Scientist: The target is an HTH arsR-type domain-containing protein from Bacteroidota, possibly just one domain of it.

Target sequence: MKSINLNSEDLHTAASMLKVLGHPIRILIIELLDESSKMSVTEIFKALKIEQAIASHHLNTLKNKRILISERVGKNTYYSVSNL

Starting nanobody, numbered sequentially along the chain: QVQLVESGGGVVQPGRSLRLSCAASGSIGDLASMGWYRQAPGKQRELVASIIIAIEKENYADSVKGRFTISRDNSKNTMYLQMNSLKPEDTAVYYCYARFLVEDSAGNLGLATYWGQGTQVTVSS

Predicted starting complex, target first:
Amino acid sequence: MKSINLNSEDLHTAASMLKVLGHPIRILIIELLDESSKMSVTEIFKALKIEQAIASHHLNTLKNKRILISERVGKNTYYSVSNL
Amino acid sequence: QVQLVESGGGVVQPGRSLRLSCAASGSIGDLASMGWYRQAPGKQRELVASIIIAIEKENYADSVKGRFTISRDNSKNTMYLQMNSLKPEDTAVYYCYARFLVEDSAGNLGLATYWGQGTQVTVSS
Repeated sequence: MKSINLNSEDLHTAASMLKVLGHPIRILIIELLDESSKMSVTEIFKALKIEQAIASHHLNTLKNKRILISERVGKNTYYSVSNL
Repeated sequence: QVQLVESGGGVVQPGRSLRLSCAASGSIGDLASMGWYRQAPGKQRELVASIIIAIEKENYADSVKGRFTISRDNSKNTMYLQMNSLKPEDTAVYYCYARFLVEDSAGNLGLATYWGQGTQVTVSS
């Protein structure tokens, strides 16, 4: 059995991640991107049957925390999980 | 409650085809996605193919692109995996799954995942 060795910086990083992932919709977005590695804002809000504004809000939060990255292709913005 | 029943597995020669079926019974909310994972002995389980229902988006592992096709018959609540040009590397237990959008008692959205029991696919000469 392997124990986790946490210093104060690791604890801060873990707490920040738990804060971000403590919202049900953000968890759903991550689970969707696990199944489909790259999705547009439109695909995400349709897949989860939520309002576009709600999806955009949570996607921006995940991007600002560097959990997701985005790429603009034409009129669409696509999201994927960043390399962590 | 949801139950998934797989069928169509078997032993085939390389280069041949198989069609897996996954019949779902019951529902606990909106069906969000369905798909297939596989696991070979001593290896980690891997996603093979999936479909996100509301947008009809199909996703495939690179190792099966162009050979496998996922499809669904809405009238029968059944999903299929057409597996063409089978290789010995495709030998595995194949599991279907279904994910439902559900609300908990507090009104929070979640995904509930249900799995079949698995069906063996063996590709050997």

Colleague: All structures and effects on binding here are computed, not measured, and reflect how a structure prediction model judges the interface.

Scientist: The binder's Tyr97, in CDR3, hydrogen-bonds to the target's Glu35 and packs against it. Is binding lost with Tyr97His?

Colleague: Yes, predicted binding declines, so the starting design remains the incumbent. His97 only grazes Glu35, probably because it is too short to reproduce tyrosine's hydrogen bond.

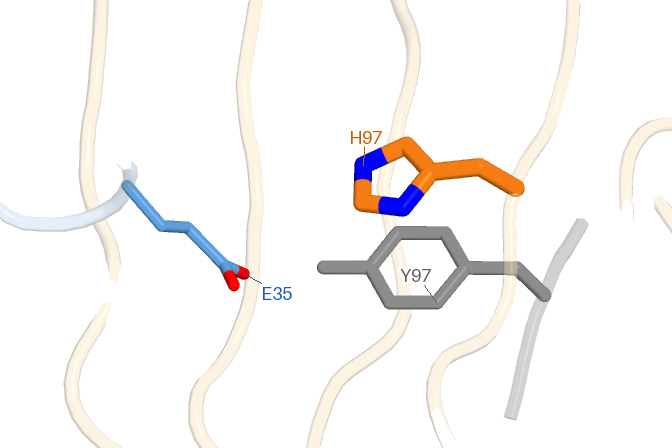
Tyr97His beside Glu35, with the old side chain gray, the new one orange and target residues blue. Each close-up shows one of several predicted models, with close polar atoms joined by dashes; a bond that most other predictions lack is treated as absent in the text.

Scientist: Ser33 in CDR1 hydrogen-bonds to the target's Glu35, and Leu109 in CDR3 rests on its Leu28. What is expected of Ser33Arg with Leu109Tyr?

Colleague: Binding is likely much impaired relative to the incumbent. The model cannot place this variant reliably. Both replacements are larger, so crowding is plausible, but neither can be singled out.

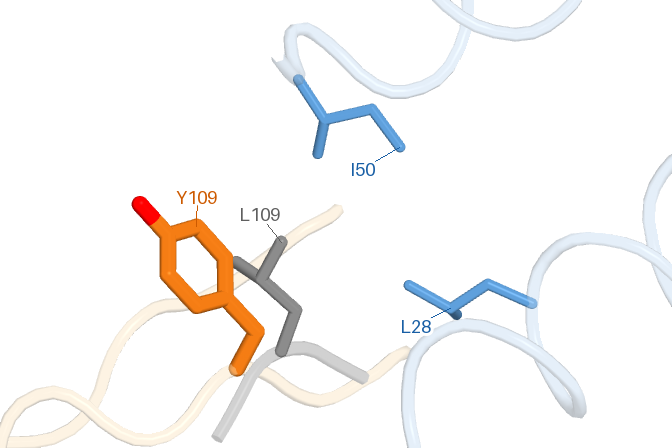
Leu109Tyr near the target's Leu28 and Ile50, with the variant laid onto the earlier pose.

Scientist: Asp30 in CDR1 forms a salt bridge with the target's Lys49. Ile55 in CDR2 lies against its Glu43 and Lys46, and Leu101 in CDR3 against its Leu48 and Lys49. Is the binder improved by Asp30Glu, Ile55Arg and Leu101Trp?

Colleague: It appears not; predicted binding worsens sharply, and no dependable pose emerges. Three side chains grow at once, and any of them might spoil the fit.

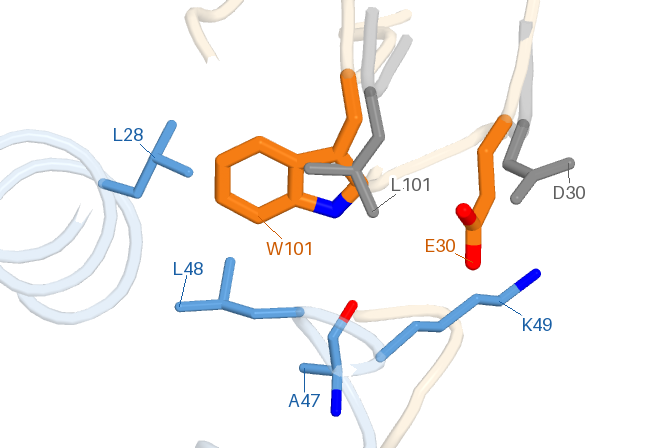
Leu101Trp and Asp30Glu near the target's Leu48 and Lys49, overlaid on the earlier pose.

Scientist: Asn108 in CDR3 touches the target's Pro24. Does Asn108Pro cost binding?

Colleague: No, it's predicted to be preserved, and the incumbent stays. Pro108 meets the target's Leu28 and Ile50 instead, while the binder's Asp30 stops packing against Lys49. The gains and losses may cancel.

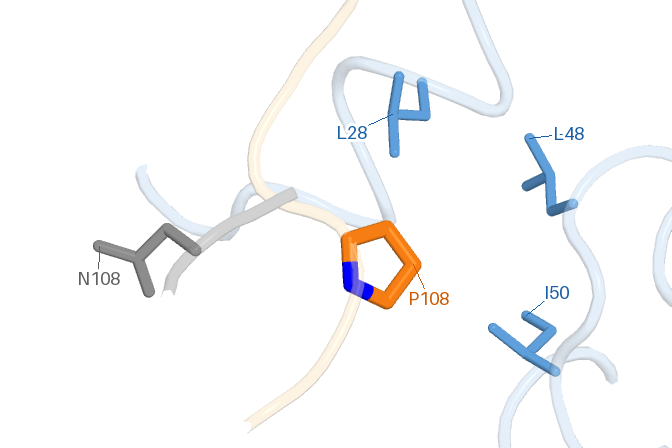
Asn108Pro by the target's Leu28, Leu48 and Ile50, with the old binder laid onto the new pose.

Scientist: Ser50 in CDR2 just brushes the target's Glu35, Arg99 in CDR3 makes a salt bridge to it, and Leu101 contacts the target's Leu48 and Lys49. How should Ser50Thr, Arg99Tyr and Leu101Phe compare with the incumbent?

Colleague: Binding is likely far weaker, with no trustworthy bound arrangement. Tyrosine cannot supply arginine's positive charge, which makes that mutation a suspect, though the other two could contribute.

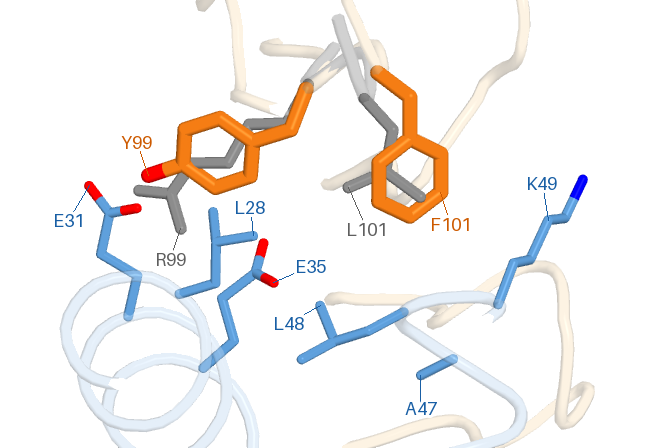
Leu101Phe and Arg99Tyr near the target's Glu35, Leu48 and Lys49, superimposed on the earlier pose.

Scientist: Back to Tyr97, with its hydrogen bond and packing at the target's Glu35. Does Tyr97Thr improve the binder?

Colleague: It appears not; modelled binding worsens. Thr97 hardly reaches Glu35, and the binder's Lys57 and Asn59 lose their hydrogen bonds to the target's Ser36. As with histidine, a polar group seems of little use on too short a side chain.

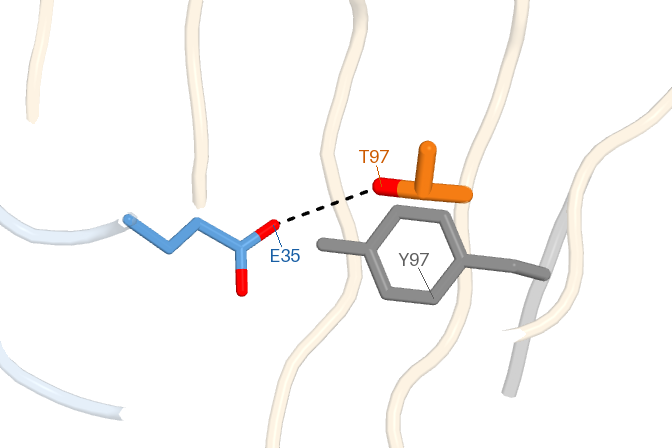
Tyr97Thr beside the target's Glu35.

Scientist: Leu111 in CDR3 sits against the target's Leu28 and Glu31. Is binding lost with Leu111Phe?

Colleague: No, a gain is predicted, and this becomes the incumbent. Phe111 keeps both contacts and adds the target's Leu32 and Leu48. The broader ring probably covers this hydrophobic patch between helices more fully than leucine can.

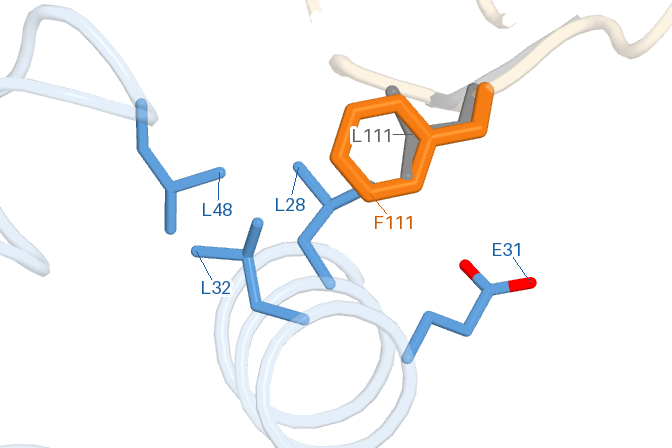
Leu111Phe among the target's Leu28, Glu31, Leu32 and Leu48.

Scientist: In CDR3, Leu109 leans on the target's Leu28, which Gly110 only skims. What is the expected outcome of Leu109Lys with Gly110Val?

Colleague: Binding is likely improved, and both mutations join the incumbent. Lys109 hydrogen-bonds to the backbone of the target's Leu48 and Lys49, at the end of a helix, where exposed carbonyls generally welcome a positive group. Val110 still only skims Leu28, though it might stiffen the loop, so the credit is shared. The gain comes despite Phe111 losing touch with the target's Leu32.

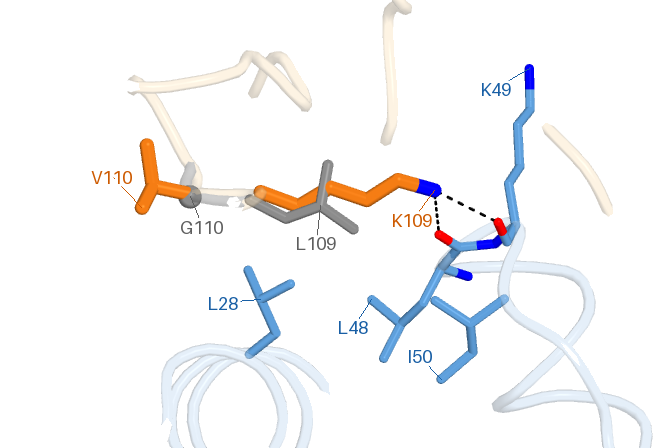
Leu109Lys and Gly110Val near the target's Leu28, Leu48, Lys49 and Ile50.

Scientist: Ile55 contacts the target's Glu43 and Lys46, while Glu56 in CDR2 and Phe100 in CDR3 have no consistent partner. Do Ile55Val, Glu56Asp and Phe100Tyr help?

Colleague: It appears not; predicted binding is about the same, so none is kept. Val55 holds the same contacts, and Asp56 and Tyr100 remain unengaged. Conservative swaps like these probably leave the binding surface much as it is.

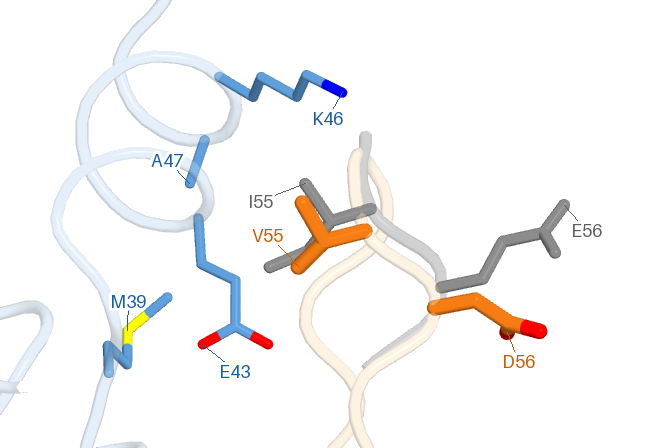
Ile55Val and Glu56Asp near the target's Met39, Glu43, Lys46 and Ala47.

Scientist: Arg99 now hydrogen-bonds to the backbone of the target's Glu31 as well as pairing with its Glu35, and Ile55 still meets its Glu43 and Lys46. Does binding suffer with Ile55Phe and Arg99His?

Colleague: Yes, it is predicted to fall steeply, and the pose becomes uncertain. Histidine is shorter than arginine and mostly neutral, while phenylalanine adds bulk. Either could be responsible.

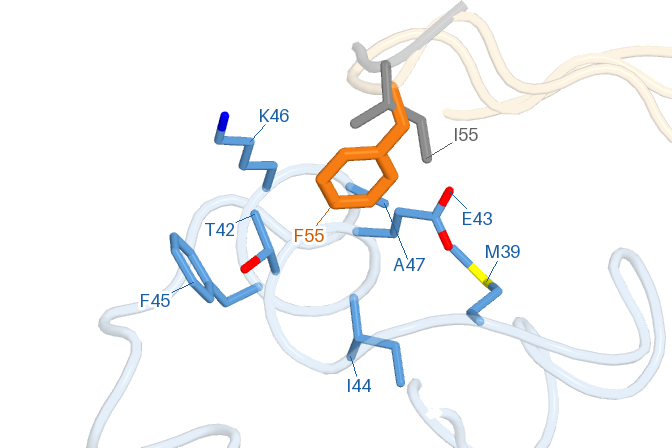
Ile55Phe near the target's Glu43, Lys46 and Ala47, with the variant placed on the earlier pose.

Scientist: Arg99 engages the target's Glu31 and Glu35, Val110 grazes its Leu28, and Phe111 covers its Leu28, Glu31 and Leu48. What is expected from Arg99Lys, Val110Ile and Phe111His?

Colleague: Binding is likely comparable to the incumbent's, so it stands. Lys99 retains the Glu35 salt bridge without the Glu31 backbone bond, and Ile110 remains marginal. His111 gives up Leu48 but hydrogen-bonds to Glu31, perhaps trading hydrophobic contact for a polar one.

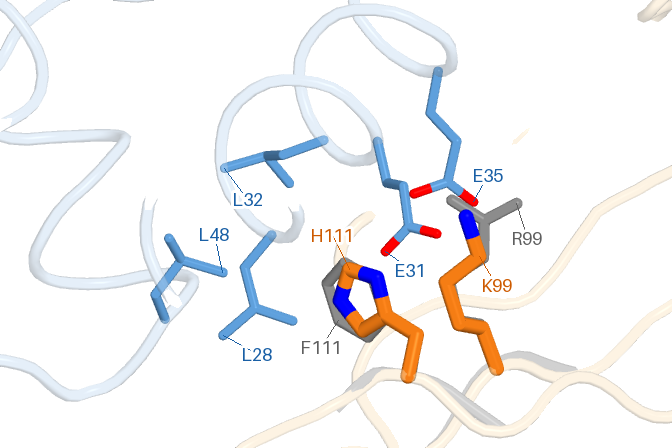
Phe111His and Arg99Lys by the target's Leu28, Glu31, Glu35 and Leu48.

Scientist: Lys57 in CDR2 packs and forms a salt bridge with the target's Glu43, and hydrogen-bonds to the backbone of its Lys38. Is Lys57Tyr an improvement?

Colleague: It appears not; computed binding is far worse, and the model finds no convincing placement. Here a lone mutation is responsible. A rigid, neutral ring presumably cannot replace a flexible, charged side chain serving both partners.

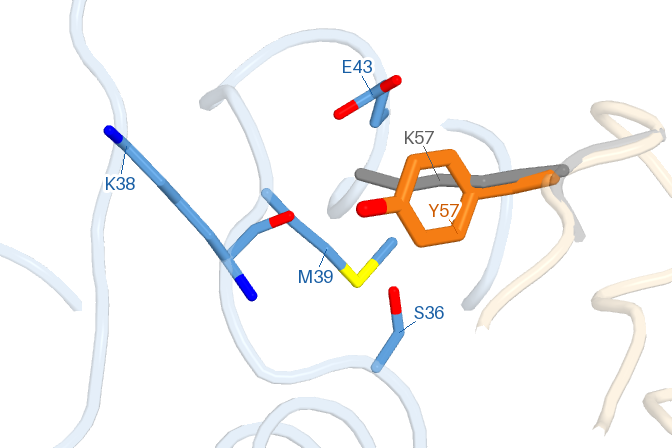
Lys57Tyr near the target's Ser36, Lys38, Met39 and Glu43, overlaid on the earlier pose.

Scientist: Asn59 in CDR2 rests on the target's Ser36, and Arg99 holds its Glu31 backbone and Glu35. Is binding lost with Asn59Phe and Arg99Lys?

Colleague: No, it's expected to hold level, and the incumbent is unchanged. Phe59 touches Ser36 and the target's Met39, but the binder's Ile52 loses Met39, so contact may simply be redistributed. Lys99 keeps both of arginine's interactions, again suggesting that either long, positive residue can serve.

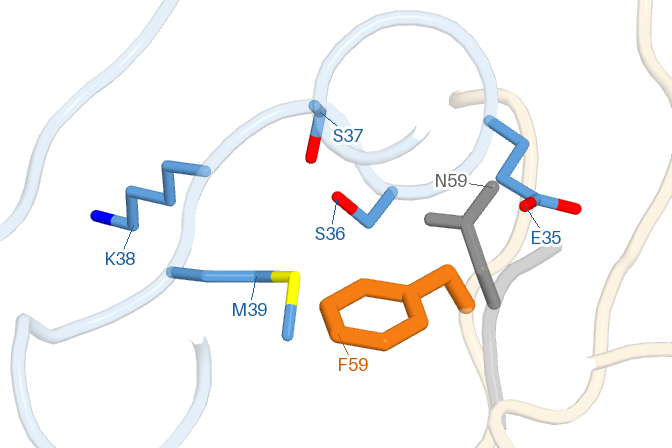
Asn59Phe near the target's Glu35, Ser36 and Met39.

Scientist: How should Ile55Val fare alone, given isoleucine's contacts with the target's Glu43 and Lys46?

Colleague: Binding is likely comparable, and the mutation is not adopted. Val55 reaches both residues, so isoleucine's extra carbon seems dispensable. A few added contacts elsewhere bring no clear benefit.

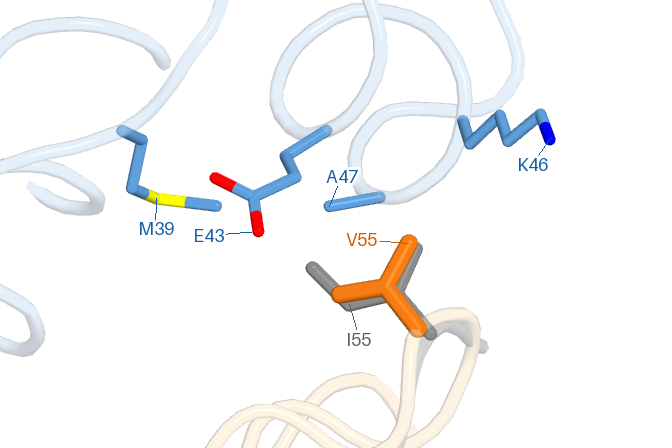
Ile55Val near the target's Met39, Glu43, Lys46 and Ala47.

Scientist: Tyr97 still packs on and hydrogen-bonds to the target's Glu35. Is the binder improved by Tyr97Lys?

Colleague: It appears not; the prediction hardly changes, so tyrosine stays. Lys97 forms a salt bridge with Glu35, and the binder's framework Tyr37 gains a hydrogen bond to that glutamate. Lysine apparently has the reach that histidine and threonine lack.

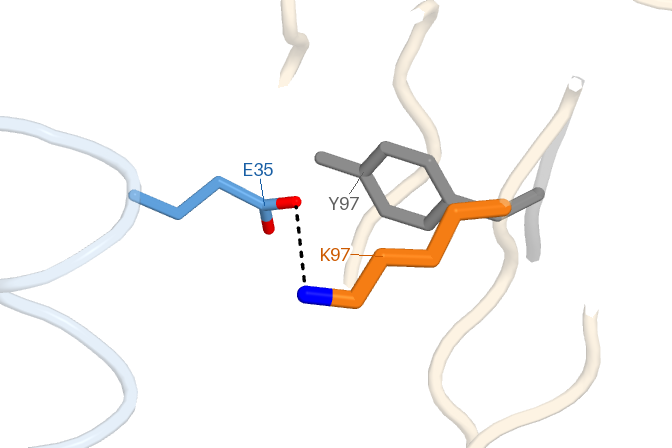
Tyr97Lys beside the target's Glu35.

Scientist: Asn108 lies against the target's Pro24. Does Asn108His weaken binding?

Colleague: No, modelled binding is preserved, without displacing the incumbent. His108 makes the same contact. Together with the proline result, that suggests a tolerant position.

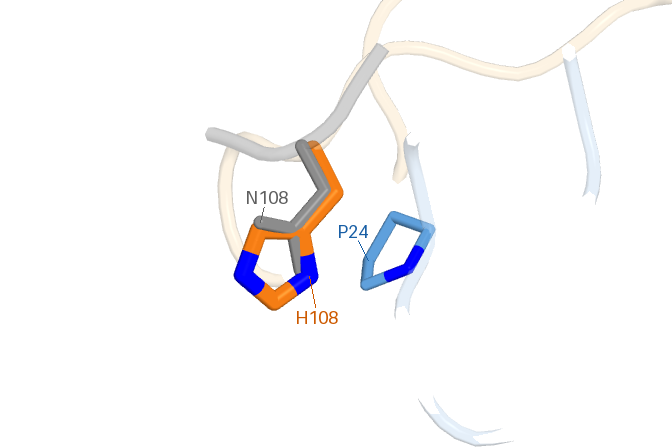
Asn108His beside the target's Pro24.

Scientist: In the incumbent, the binder's Ser50 packs against the target's Glu35. What is the expected effect of Ser50Gln?

Colleague: Binding is likely impaired, so serine stays. Gln50 hydrogen-bonds to the target's Glu35 and Ser36, yet the binder's framework Leu47 loses Glu35 and its Asn59 loses Ser36. The longer side chain may displace its neighbors, costing more than the new bonds return.

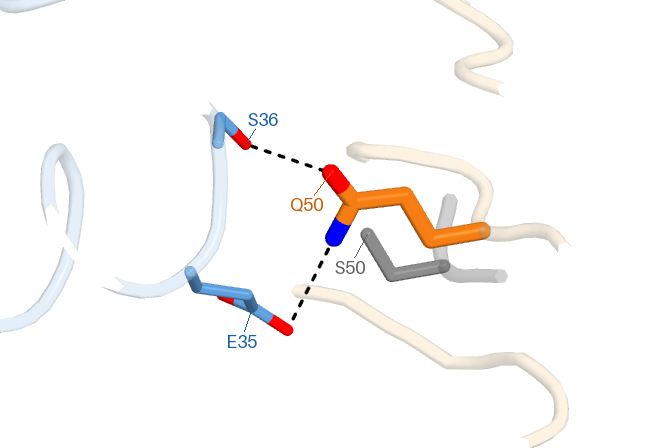
Ser50Gln by the target's Glu35 and Ser36.

Scientist: The binder's Ala32 in CDR1 has no lasting contact, Ile52 in CDR2 touches the target's Met39, and Tyr97 hydrogen-bonds to its Glu35. Do Ala32Asn, Ile52Leu and Tyr97Lys improve it?

Colleague: It appears so; predicted binding strengthens, and all three enter the incumbent. Asn32 hydrogen-bonds to the backbone of the target's Ala47, which the binder's Ile55 now touches too. Leu52 spans the target's Leu32 and Met39, while Lys97 pairs with Glu35, again joined by Tyr37. Since Tyr97Lys alone makes little difference, the gain plausibly involves the new backbone bond, leucine's wider hydrophobic contact, or the combination.

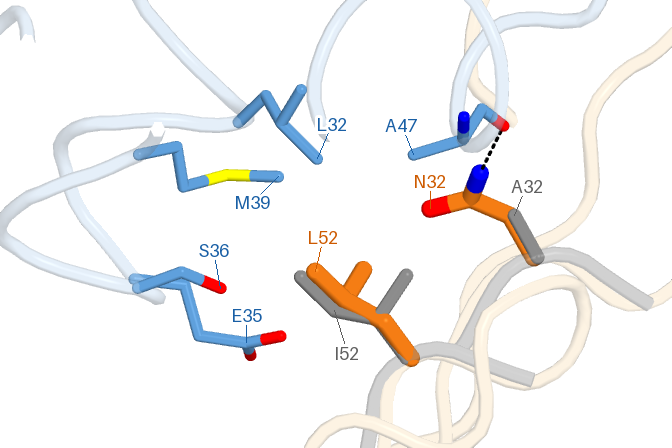
Ile52Leu and Ala32Asn near the target's Leu32, Met39 and Ala47.

Scientist: Which design is best overall?

Colleague: That one, carrying Ala32Asn, Ile52Leu, Tyr97Lys, Leu109Lys, Gly110Val and Leu111Phe. It is predicted to bind far better than the start, with a confidently modelled interface.

Final sequence: QVQLVESGGGVVQPGRSLRLSCAASGSIGDLNSMGWYRQAPGKQRELVASILIAIEKENYADSVKGRFTISRDNSKNTMYLQMNSLKPEDTAVYYCKARFLVEDSAGNKVFATYWGQGTQVTVSS

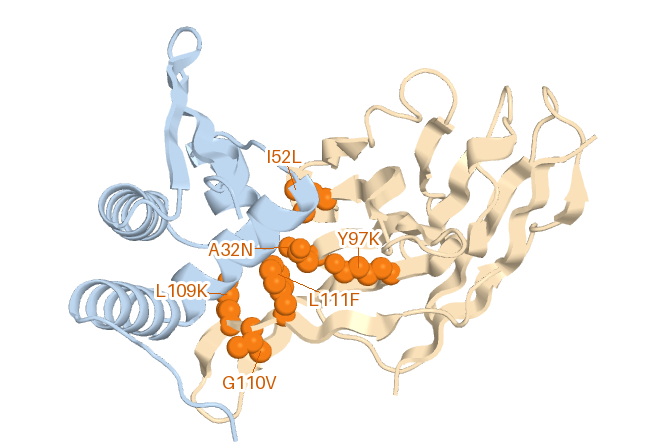
The whole final complex, with the target pale blue, the binder pale orange and side chains that differ from the start as orange spheres.

Scientist: So what does this target want from a binder?

Colleague: The predictions favor surrounding its Glu35 with hydrogen-bond donors and positive charge: the binder's Ser33 and Tyr37, tyrosine or lysine at 97, and arginine or lysine at 99. The binder's Lys57 anchors the target's Glu43 and Lys38 backbone, and its Asp30 pairs with the target's Lys49.

They also favor covering the target's hydrophobic patches, with Phe111 and Leu101 over its Leu28 and Leu48, and Leu52 over its Leu32 and Met39. The binder's Asn32 and Lys109 offer hydrogen bonds to the target backbone from Ala47 to Lys49, although each arrives alongside other mutations. Binder position 55 accepts isoleucine or valine, and 108 appears flexible in its requirements.

They argue against short side chains at binder position 97, glutamine at 50 and tyrosine at 57. Losing the charge at 99, or adding bulk at 33, 55 or 101, also looks risky, though those changes are seen only in combinations.